Mutating a minibinder against a class E sortase

The starting design is a 69-residue minibinder, modelled against a class E sortase from Micrococcales, possibly just one domain of that protein. Nothing here was measured: all structures and outcomes are computed predictions.

Target sequence: MHLPTVGELRPVAQGVALPILNLGVLGHYPSTDLPGEVGNFAVAGHRTTYGAPLWSIGELRPGDPVVVETAEGWHVYDLDRTEIIAPTQTEVIADVPGEPGAEPTQAWMVMTACHPKFSAAQRIAAFALLDRFVPRADGPPPEVGG

Starting design: DNRERIRKQLLKLFVQQGYTPTFIREEKDEKGFTYIYLLINTSAPSLRYRFVIRFDPEGELIDAQAKKQ

Computed backbone of the complex, before any changes:
């Protein structure tokens, strides 16, 4: 996953168990959708420990790109909003973020981390909407320096 | 060995996700160990990242960042 605004690249591993997240990677919630799918591609990462993959999540602004690279190409998302949530607000990973059981019509993704830095009192969630898919044959999108 | 195990796991994830790592150097000082790699996208060689992994003197992971080159 690319965060071009801060020039970062992080691998995404399957699962959100601590042994996975403690590698300093992003973890995909296994019950959530895949990149580019209608629904919600949800990931988690540490904010301040184990390489802090989501250290800069609070610096992202609406319209900033989030690019998920897969074997097929690049899924270009545009950041929609960032929310400060309680640790118990699990509806953010629902297929329609914040609306459990609703039928999705858009391709969402969400990144979640602790908030503020150095605290587990709250979480920060950044939501992005799929803008487009760029096939690998077309080369990398301009957002990642294509 | 903990350092080697973690480095191998991280590099494997990058390889699986389309990046070829090249080892650049290891640095050691009183603050711990630093490992530096160049990551080049296999299908898009213009995509290059400097991957820096840092451990404390006890071998615990402090930081692992890939920054656009």
């Amino acid at each position: 996953m690319h965060l071009p605004t801060v020039g970062e690249l992080r691998p995404v591993a399957q699962g959100v168990a601590l042994p996975i997240l403690n590698l300093g990677v992003l973890g995909h919630y296994p019950s959530t959708d895949l990149p580019g799918e209608v629904g919600n591609f949800a990931v988690a990462g540490h904010r301040t420990t184990y390489g802090a993959p989501l250290w800069s999540i609070g610096e992202l602004r609406p319209g900033d790109p989030v690019v998920v690279e897969t074997a097929e190409g690049w899924h270009v998302y545009d950041l929609d909003r960032t929310e400060i949530i309680a640790p118990t607000q699990t509806e953010v990973i629902a297929d329609v973020p914040g609306e459990p059981g609703a039928e999705p019509t858009q391709a969402w993704m969400v990144m979640t981390a602790c908030h503020p830095k150095f605290s587990a009192a709250q979480r920060i969630a950044a939501f992005a909407l799929l803008d487009r898919f760029v096939p690998r044959a077309d080369g990398p999108p301009p957002e990642v320096g294509g | 060995d903990n350092r080697e195990r973690i480095r191998k796991q991280l590099l494997k994830l990058f390889v699986q996700q389309g990046y070829t790592p090249t080892f650049i150097r290891e640095e050691k000082d009183e603050k711990g160990f630093t490992y530096i790699y160049l990551l080049i996208n296999t299908s898009a060689p213009s995509l290059r990242y400097r991957f820096v992994i840092r451990f404390d003197p006890e071998g615990e992971l402090i930081d692992a960042q890939a920054k656009k080159q």

The binder's first helix lays Gln9 and Leu10 against target Leu23, and Leu13, Phe14 and Gln17 around target Pro11. Its fourth strand makes backbone hydrogen bonds with target Gly7, Leu9, Arg10 and Gly51. Binder Tyr19 and Asn41 hydrogen-bond to target Glu69, while binder Ala44 and Leu47 cover target Trp74 and Pro140. Each variant is made from the best design so far and compared with it.

Is the N41Q+S46R+L47I+L61I variant a predicted improvement over the starting design for binding the target?

Result: No, it's a large step backward, and the model cannot place the binder reliably. Binder Asn41 had bonded to target Glu69, Ser46 grazed target Pro140, Leu47 lay against target Trp74, and Leu61 met target Leu23. Longer or differently branched side chains may fit poorly, but no single mutation can be blamed.

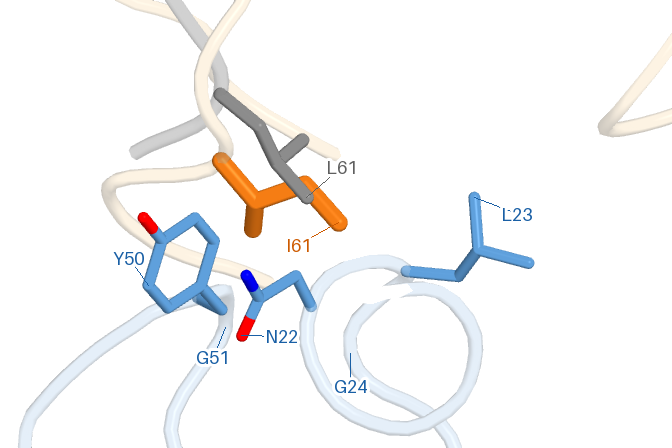
L61I near target Leu23 and Gly51, with the variant laid onto the earlier pose; the old side chain is gray, the new one orange and the target's residues blue. Dashes in these pictures mark polar contacts in a single prediction; the text counts only contacts that most of the models share.

Does A64R impair predicted binding of this binder to the target?

Result: Yes, severely, leaving no dependable placement. Binder Ala64, in the fourth strand, bonds through its backbone to target Arg10. A long, positive side chain probably crowds this spot and may repel that arginine.

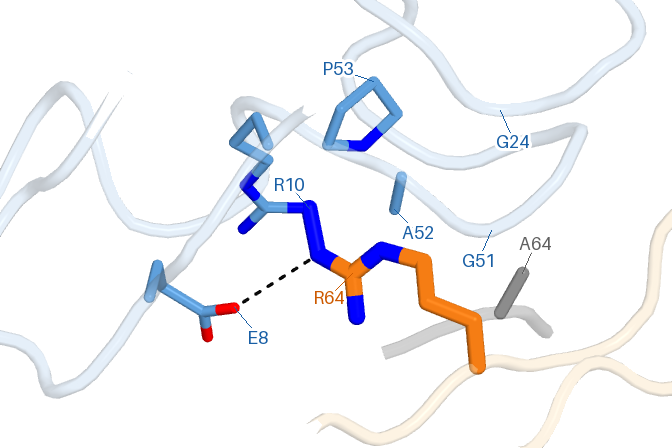
A64R near target Glu8, Arg10 and Gly24.

How would L13I+F14L+A44L+A64G change the binder's modelled engagement with the target?

Result: It weakens engagement. Binder Ile13 only brushes target Pro11 and Ala13, Leu14 loses the phenylalanine's contact with target Leu9, and Leu44 leaves target Trp74 and Pro140. Gly64 no longer bonds to target Arg10, nor Asn41 to target Glu69. The loosening is too widespread to assign to one mutation.

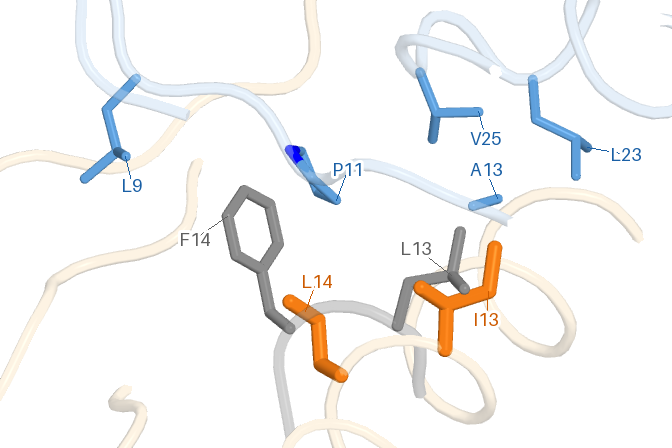
L13I and F14L near target Leu9, Pro11 and Ala13.

Does L10F+L47M weaken predicted binding?

Result: No, binding looks about the same. Binder Phe10 spreads beyond target Leu23 to Arg10, Pro11, Gly24 and Val25, while flexible Met47 keeps the leucine's nonpolar partners. However, the fourth strand loses backbone bonds to target Leu9 and Gly51, which may cancel any gain.

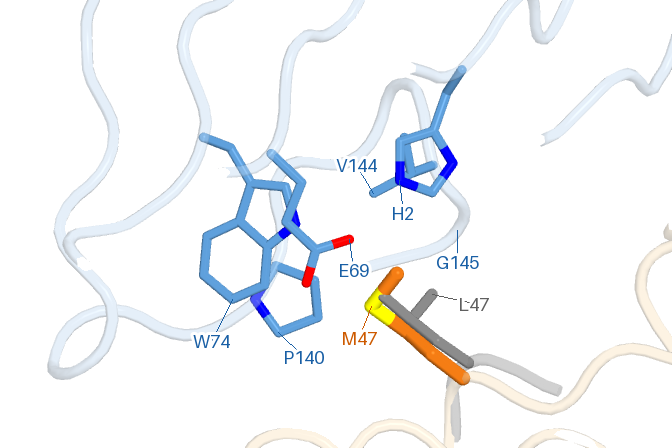
L47M near target Trp74, Pro140 and Val144.

Say whether F14Y+A64P raises predicted binding.

Result: It does, and this becomes the best design so far. Binder Tyr14 keeps its ring against target Leu9 and Pro11 and adds a hydrogen bond to the Leu9 backbone. Binder Pro64 retains the bond to target Arg10 and gains contact with target Gly24, perhaps also stiffening the strand. Either or both may account for the gain.

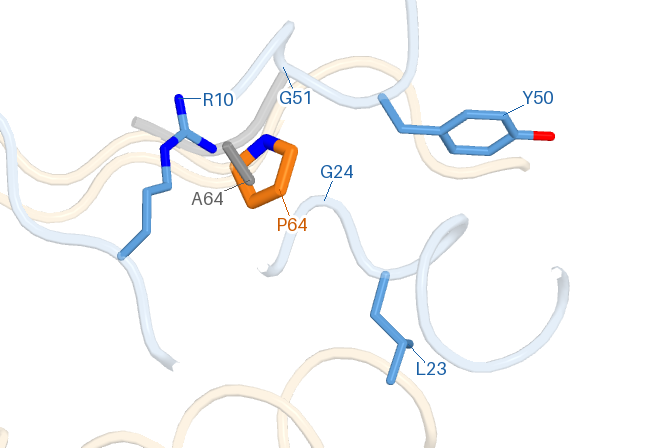
A64P near target Arg10, Leu23 and Gly24.

If the binder carried I6Y+L10M+P64E+A66I, would its predicted binding get stronger?

Result: No, it would weaken greatly. Binder Tyr6 stays on target Leu23, but Met10 shifts to target Val25. Glu64 forms a salt bridge with target Arg10 yet leaves target Gly24, and Ile66 loses the backbone bond to target Leu9. Binder Ile62 also lets go of target Gly51. The bulkier side chains may displace the strand, at a cost the new charge pair cannot repay.

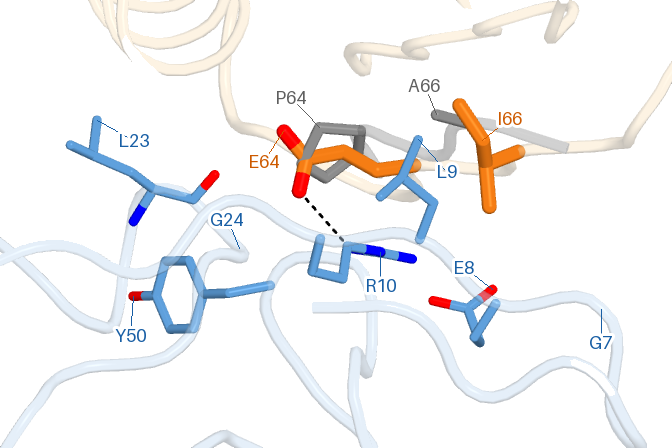
P64E and A66I near target Glu8, Leu9, Arg10 and Gly24.

Is the K68R variant a predicted improvement over the best design so far?

Result: No, it's on par. Near the binder's tail, Arg68 trades the lysine's backbone pairing with target Gly7 for a bond to the backbone of target Val144. Binder Asp63 gains a salt bridge with target Arg10, while Ala66 loses its bond to target Leu9. The exchanges appear to balance.

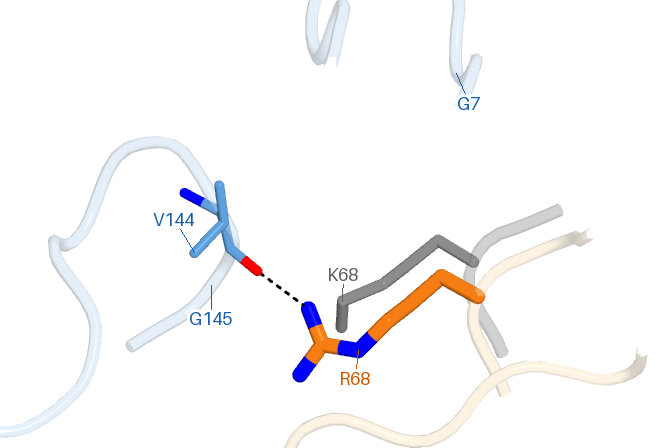
K68R near target Gly7, Val144 and Gly145.

Does Q9Y+L13V impair predicted binding?

Result: Yes, heavily, and no trustworthy arrangement emerges. Binder Gln9 had rested on target Leu23, and Leu13 on target Pro11, Ala13 and Val25. Valine is shorter and less suited to a helix, and tyrosine may be too bulky, but their effects are not separated.

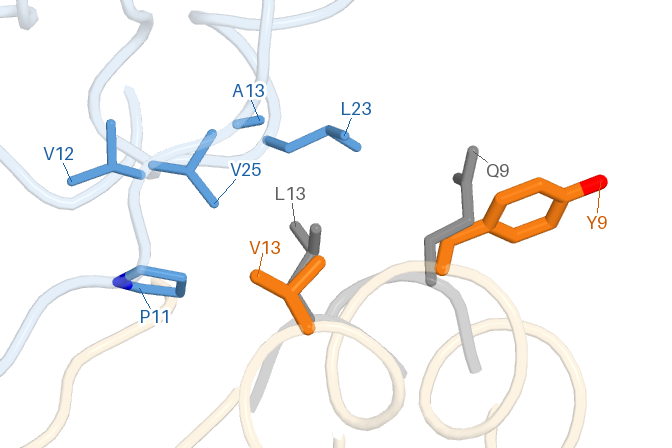
L13V and Q9Y near target Pro11, Ala13 and Leu23.

How would Q17D+N41Y change modelled engagement?

Result: It weakens engagement sharply, leaving the binder's position uncertain. Binder Gln17 had lain against target Pro11, and Asn41 had bonded to target Glu69. Aspartate may be too short for the first role, and tyrosine too large for the second.

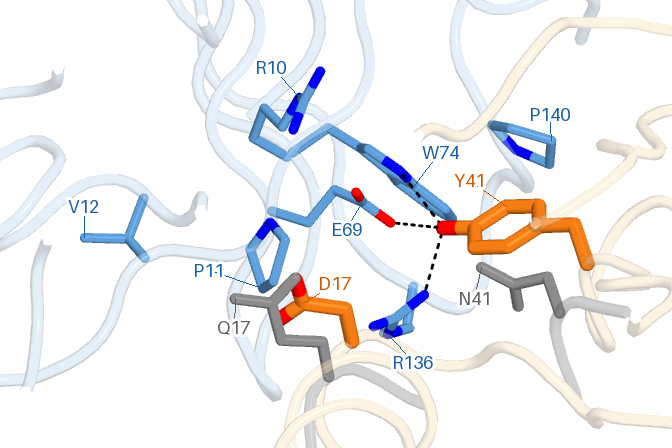
N41Y and Q17D near target Pro11, Glu69 and Arg136.

Does N41D+K67R weaken predicted binding?

Result: Yes, it does. Binder Asp41 gains a salt bridge with target Arg136 but puts negative charge beside target Glu69, the asparagine's former partner. Arg67 gives up the lysine's salt bridge with target Glu8, and the neighboring backbone bonds to target Gly7 and Leu9 disappear. Both repulsion and a loosened strand could contribute.

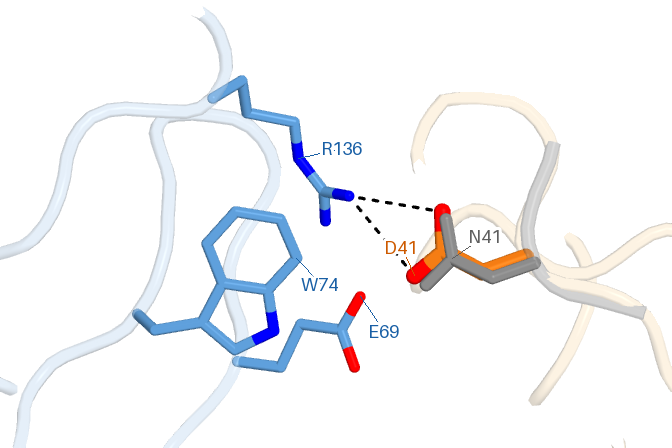
N41D near target Glu69, Trp74 and Arg136.

Say whether Q65N raises predicted binding.

Result: It doesn't; it lowers it. Binder Gln65 only skims target Glu8 and Arg10, and the shorter asparagine skims Glu8 alone. That small local change explains little, though elsewhere binder Ile62 loses its bond to target Gly51 and Tyr49 swaps target His2 for Val144, suggesting a shift in seating.

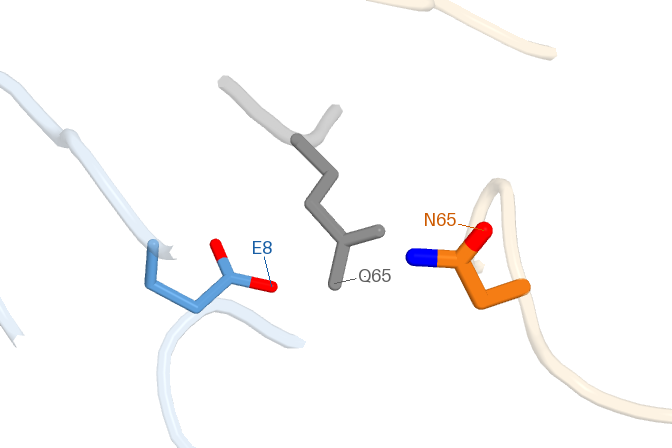
Q65N near target Glu8, with the old binder laid onto the new pose.

If the binder carried D63S, would its predicted binding get stronger?

Result: Yes, it would, and the mutation is kept. Binder Asp63 had pressed against target Gly51, whereas serine only lightly meets target Tyr50 and Gly51. The contacts do not explain the gain; possibly a small, neutral side chain is easier to accommodate here.

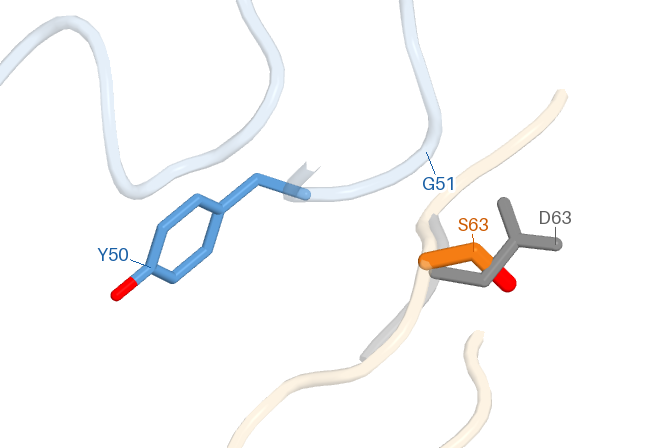
D63S near target Tyr50 and Gly51.

Is the A44G variant a predicted improvement over the best design so far?

Result: No, it's a step backward. Without its methyl group, this binder loop residue loses target Trp74 and hardly reaches target Pro140. Binder Leu47 also slips off Trp74, so alanine probably helps seat the loop on this nonpolar patch.

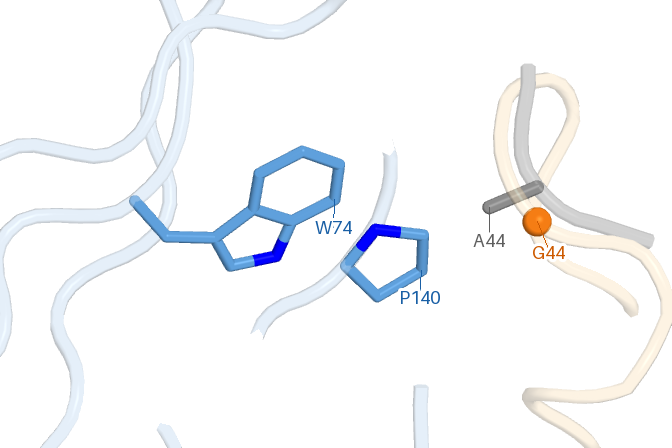
A44G near target Trp74 and Pro140.

Does V15E+Y19W+A44G+F51L impair predicted binding?

Result: No, it improves binding, and all four mutations are carried forward. Binder Trp19, in the first strand, keeps the tyrosine's contact with target Leu9 and bond to target Glu69, and its larger ring also covers target His2. Binder positions 15 and 51 have no lasting target contact before or after. The helix gains contacts with target Val12, Ala13 and Leu23, although Tyr14 loses its hydrogen bond. Gly44 again leaves target Trp74; since it hurts alone, the gain probably comes from the others, with Trp19 a plausible but unproven source.

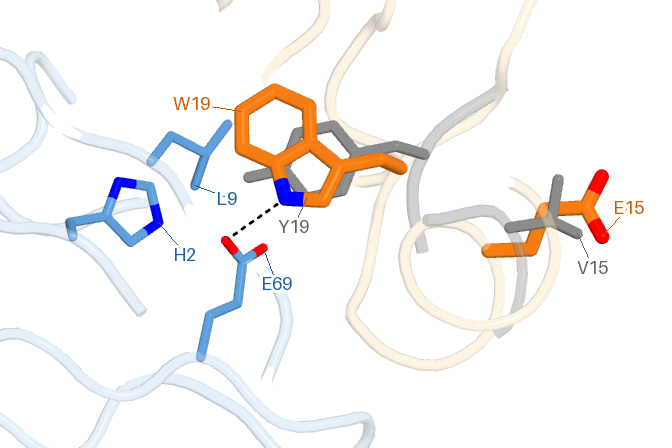
Y19W and V15E, with target His2, Leu9 and Glu69.

How would L10N+Y14F+Y49S+K68R change modelled engagement?

Result: It weakens engagement drastically, with no convincing fit. Binder Leu10 had contacted target Leu23, Tyr14 and Tyr49 had flanked target Leu9, and Lys68 had bonded to target Val144. Phe14 and Arg68 were each tolerated earlier, so suspicion falls on the small polar replacements at 10 and 49, which would remove nonpolar contact.

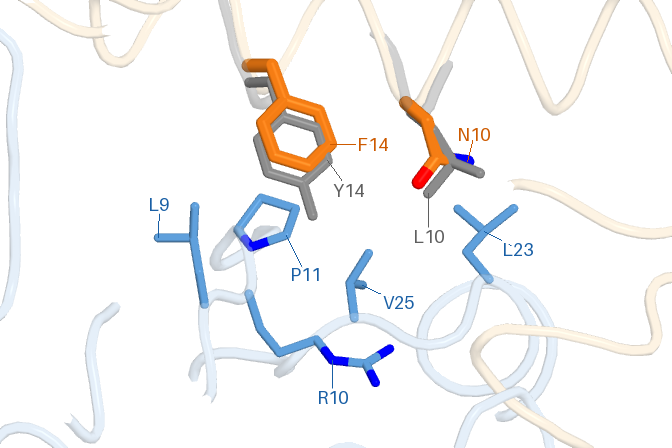
Y14F and L10N near target Leu9, Pro11 and Leu23, with the variant laid onto the earlier pose.

Does Q9L+L13K weaken predicted binding?

Result: Yes, greatly, and the model finds no reliable way to seat the binder. Leucine could plausibly take over from binder Gln9 against target Leu23. Lysine is the likelier problem, bringing charge to where binder Leu13 covered target Pro11 and Ala13, though neither mutation is tested alone.

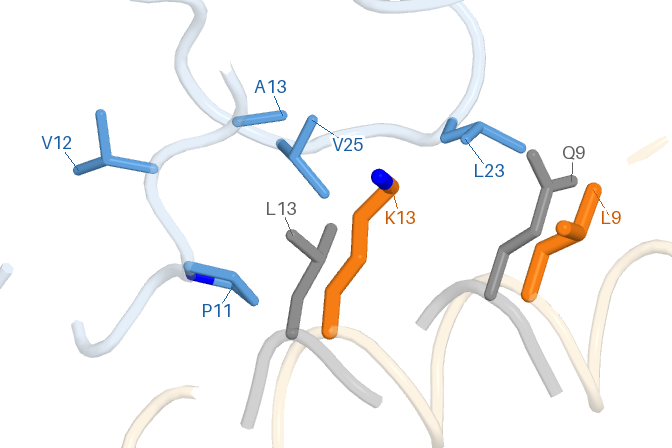
L13K and Q9L near target Pro11, Ala13 and Leu23.

Say whether Q17N raises predicted binding.

Result: It doesn't; it lowers it sharply. Binder Gln17, in the helix, lies against target Pro11 and Val12 and bonds to the Val12 backbone. Asparagine, one carbon shorter, only grazes them and loses the bond. Binder Gln9 also leaves target Leu23, and Thr42 releases target Arg136. Reach seems essential, consistent with the earlier Asp17 variant.

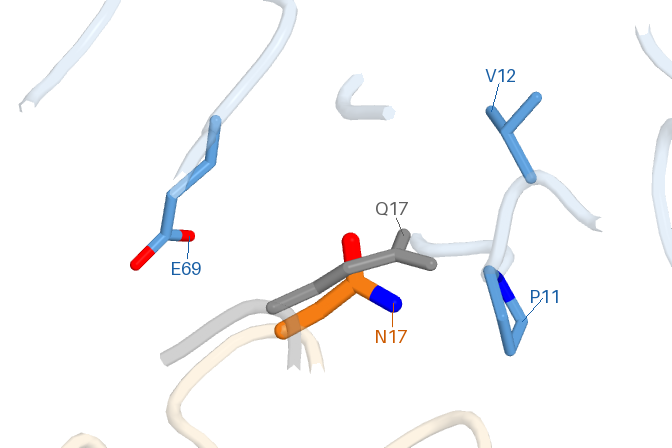
Q17N near target Pro11, Val12 and Glu69.

The best design overall carries F14Y+V15E+Y19W+A44G+F51L+D63S+A64P. It is predicted to bind far better than the starting design, and its interface is modelled with confidence.

Final design: DNRERIRKQLLKLYEQQGWTPTFIREEKDEKGFTYIYLLINTSGPSLRYRLVIRFDPEGELISPQAKKQ

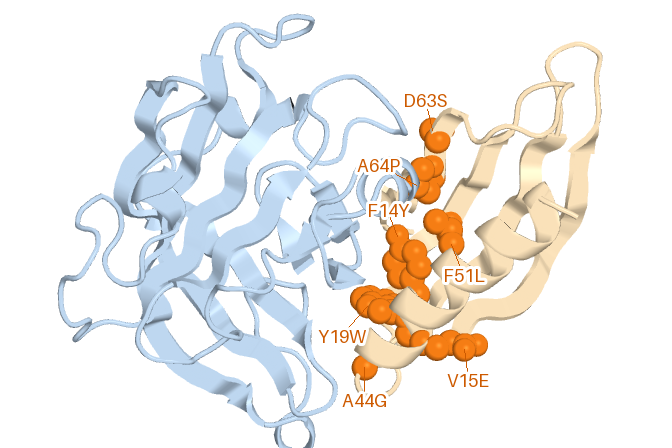
The whole final complex, with the target pale blue, the binder pale orange and side chains that differ from the start as orange spheres.

What, then, does this target want? The predictions favor nonpolar cover for target Leu9, Pro11, Ala13 and Leu23, supplied by binder Ile6, Leu10, Leu13 and Leu61 and by aromatic rings at 14, 19 and 49. Tyr14 and Trp19 both belong to improved variants, though neither is tested alone. Binder position 17 appears to need glutamine's length to reach the backbone of target Val12, and position 41 is best served by a neutral asparagine between target Glu69 and Arg136.

Along the binder's fourth strand, the predictions favor serine at 63, a compact proline at 64 with its backbone bond to target Arg10, and glutamine at 65, which in the final design bonds to target Glu8 and Arg10. Position 68 accepts lysine or arginine. Near target Pro140 and Val144, binder position 47 suits leucine or methionine, and alanine at 44 does better than glycine when compared directly, even though the final design carries glycine.

The predictions argue against long, charged side chains at binder position 64 and against shortening Gln17 or Gln65. With less certainty, because the mutations came in groups, they also disfavor small polar residues at 10 and 49, charged or beta-branched residues at 13, and negative charge facing target Glu69.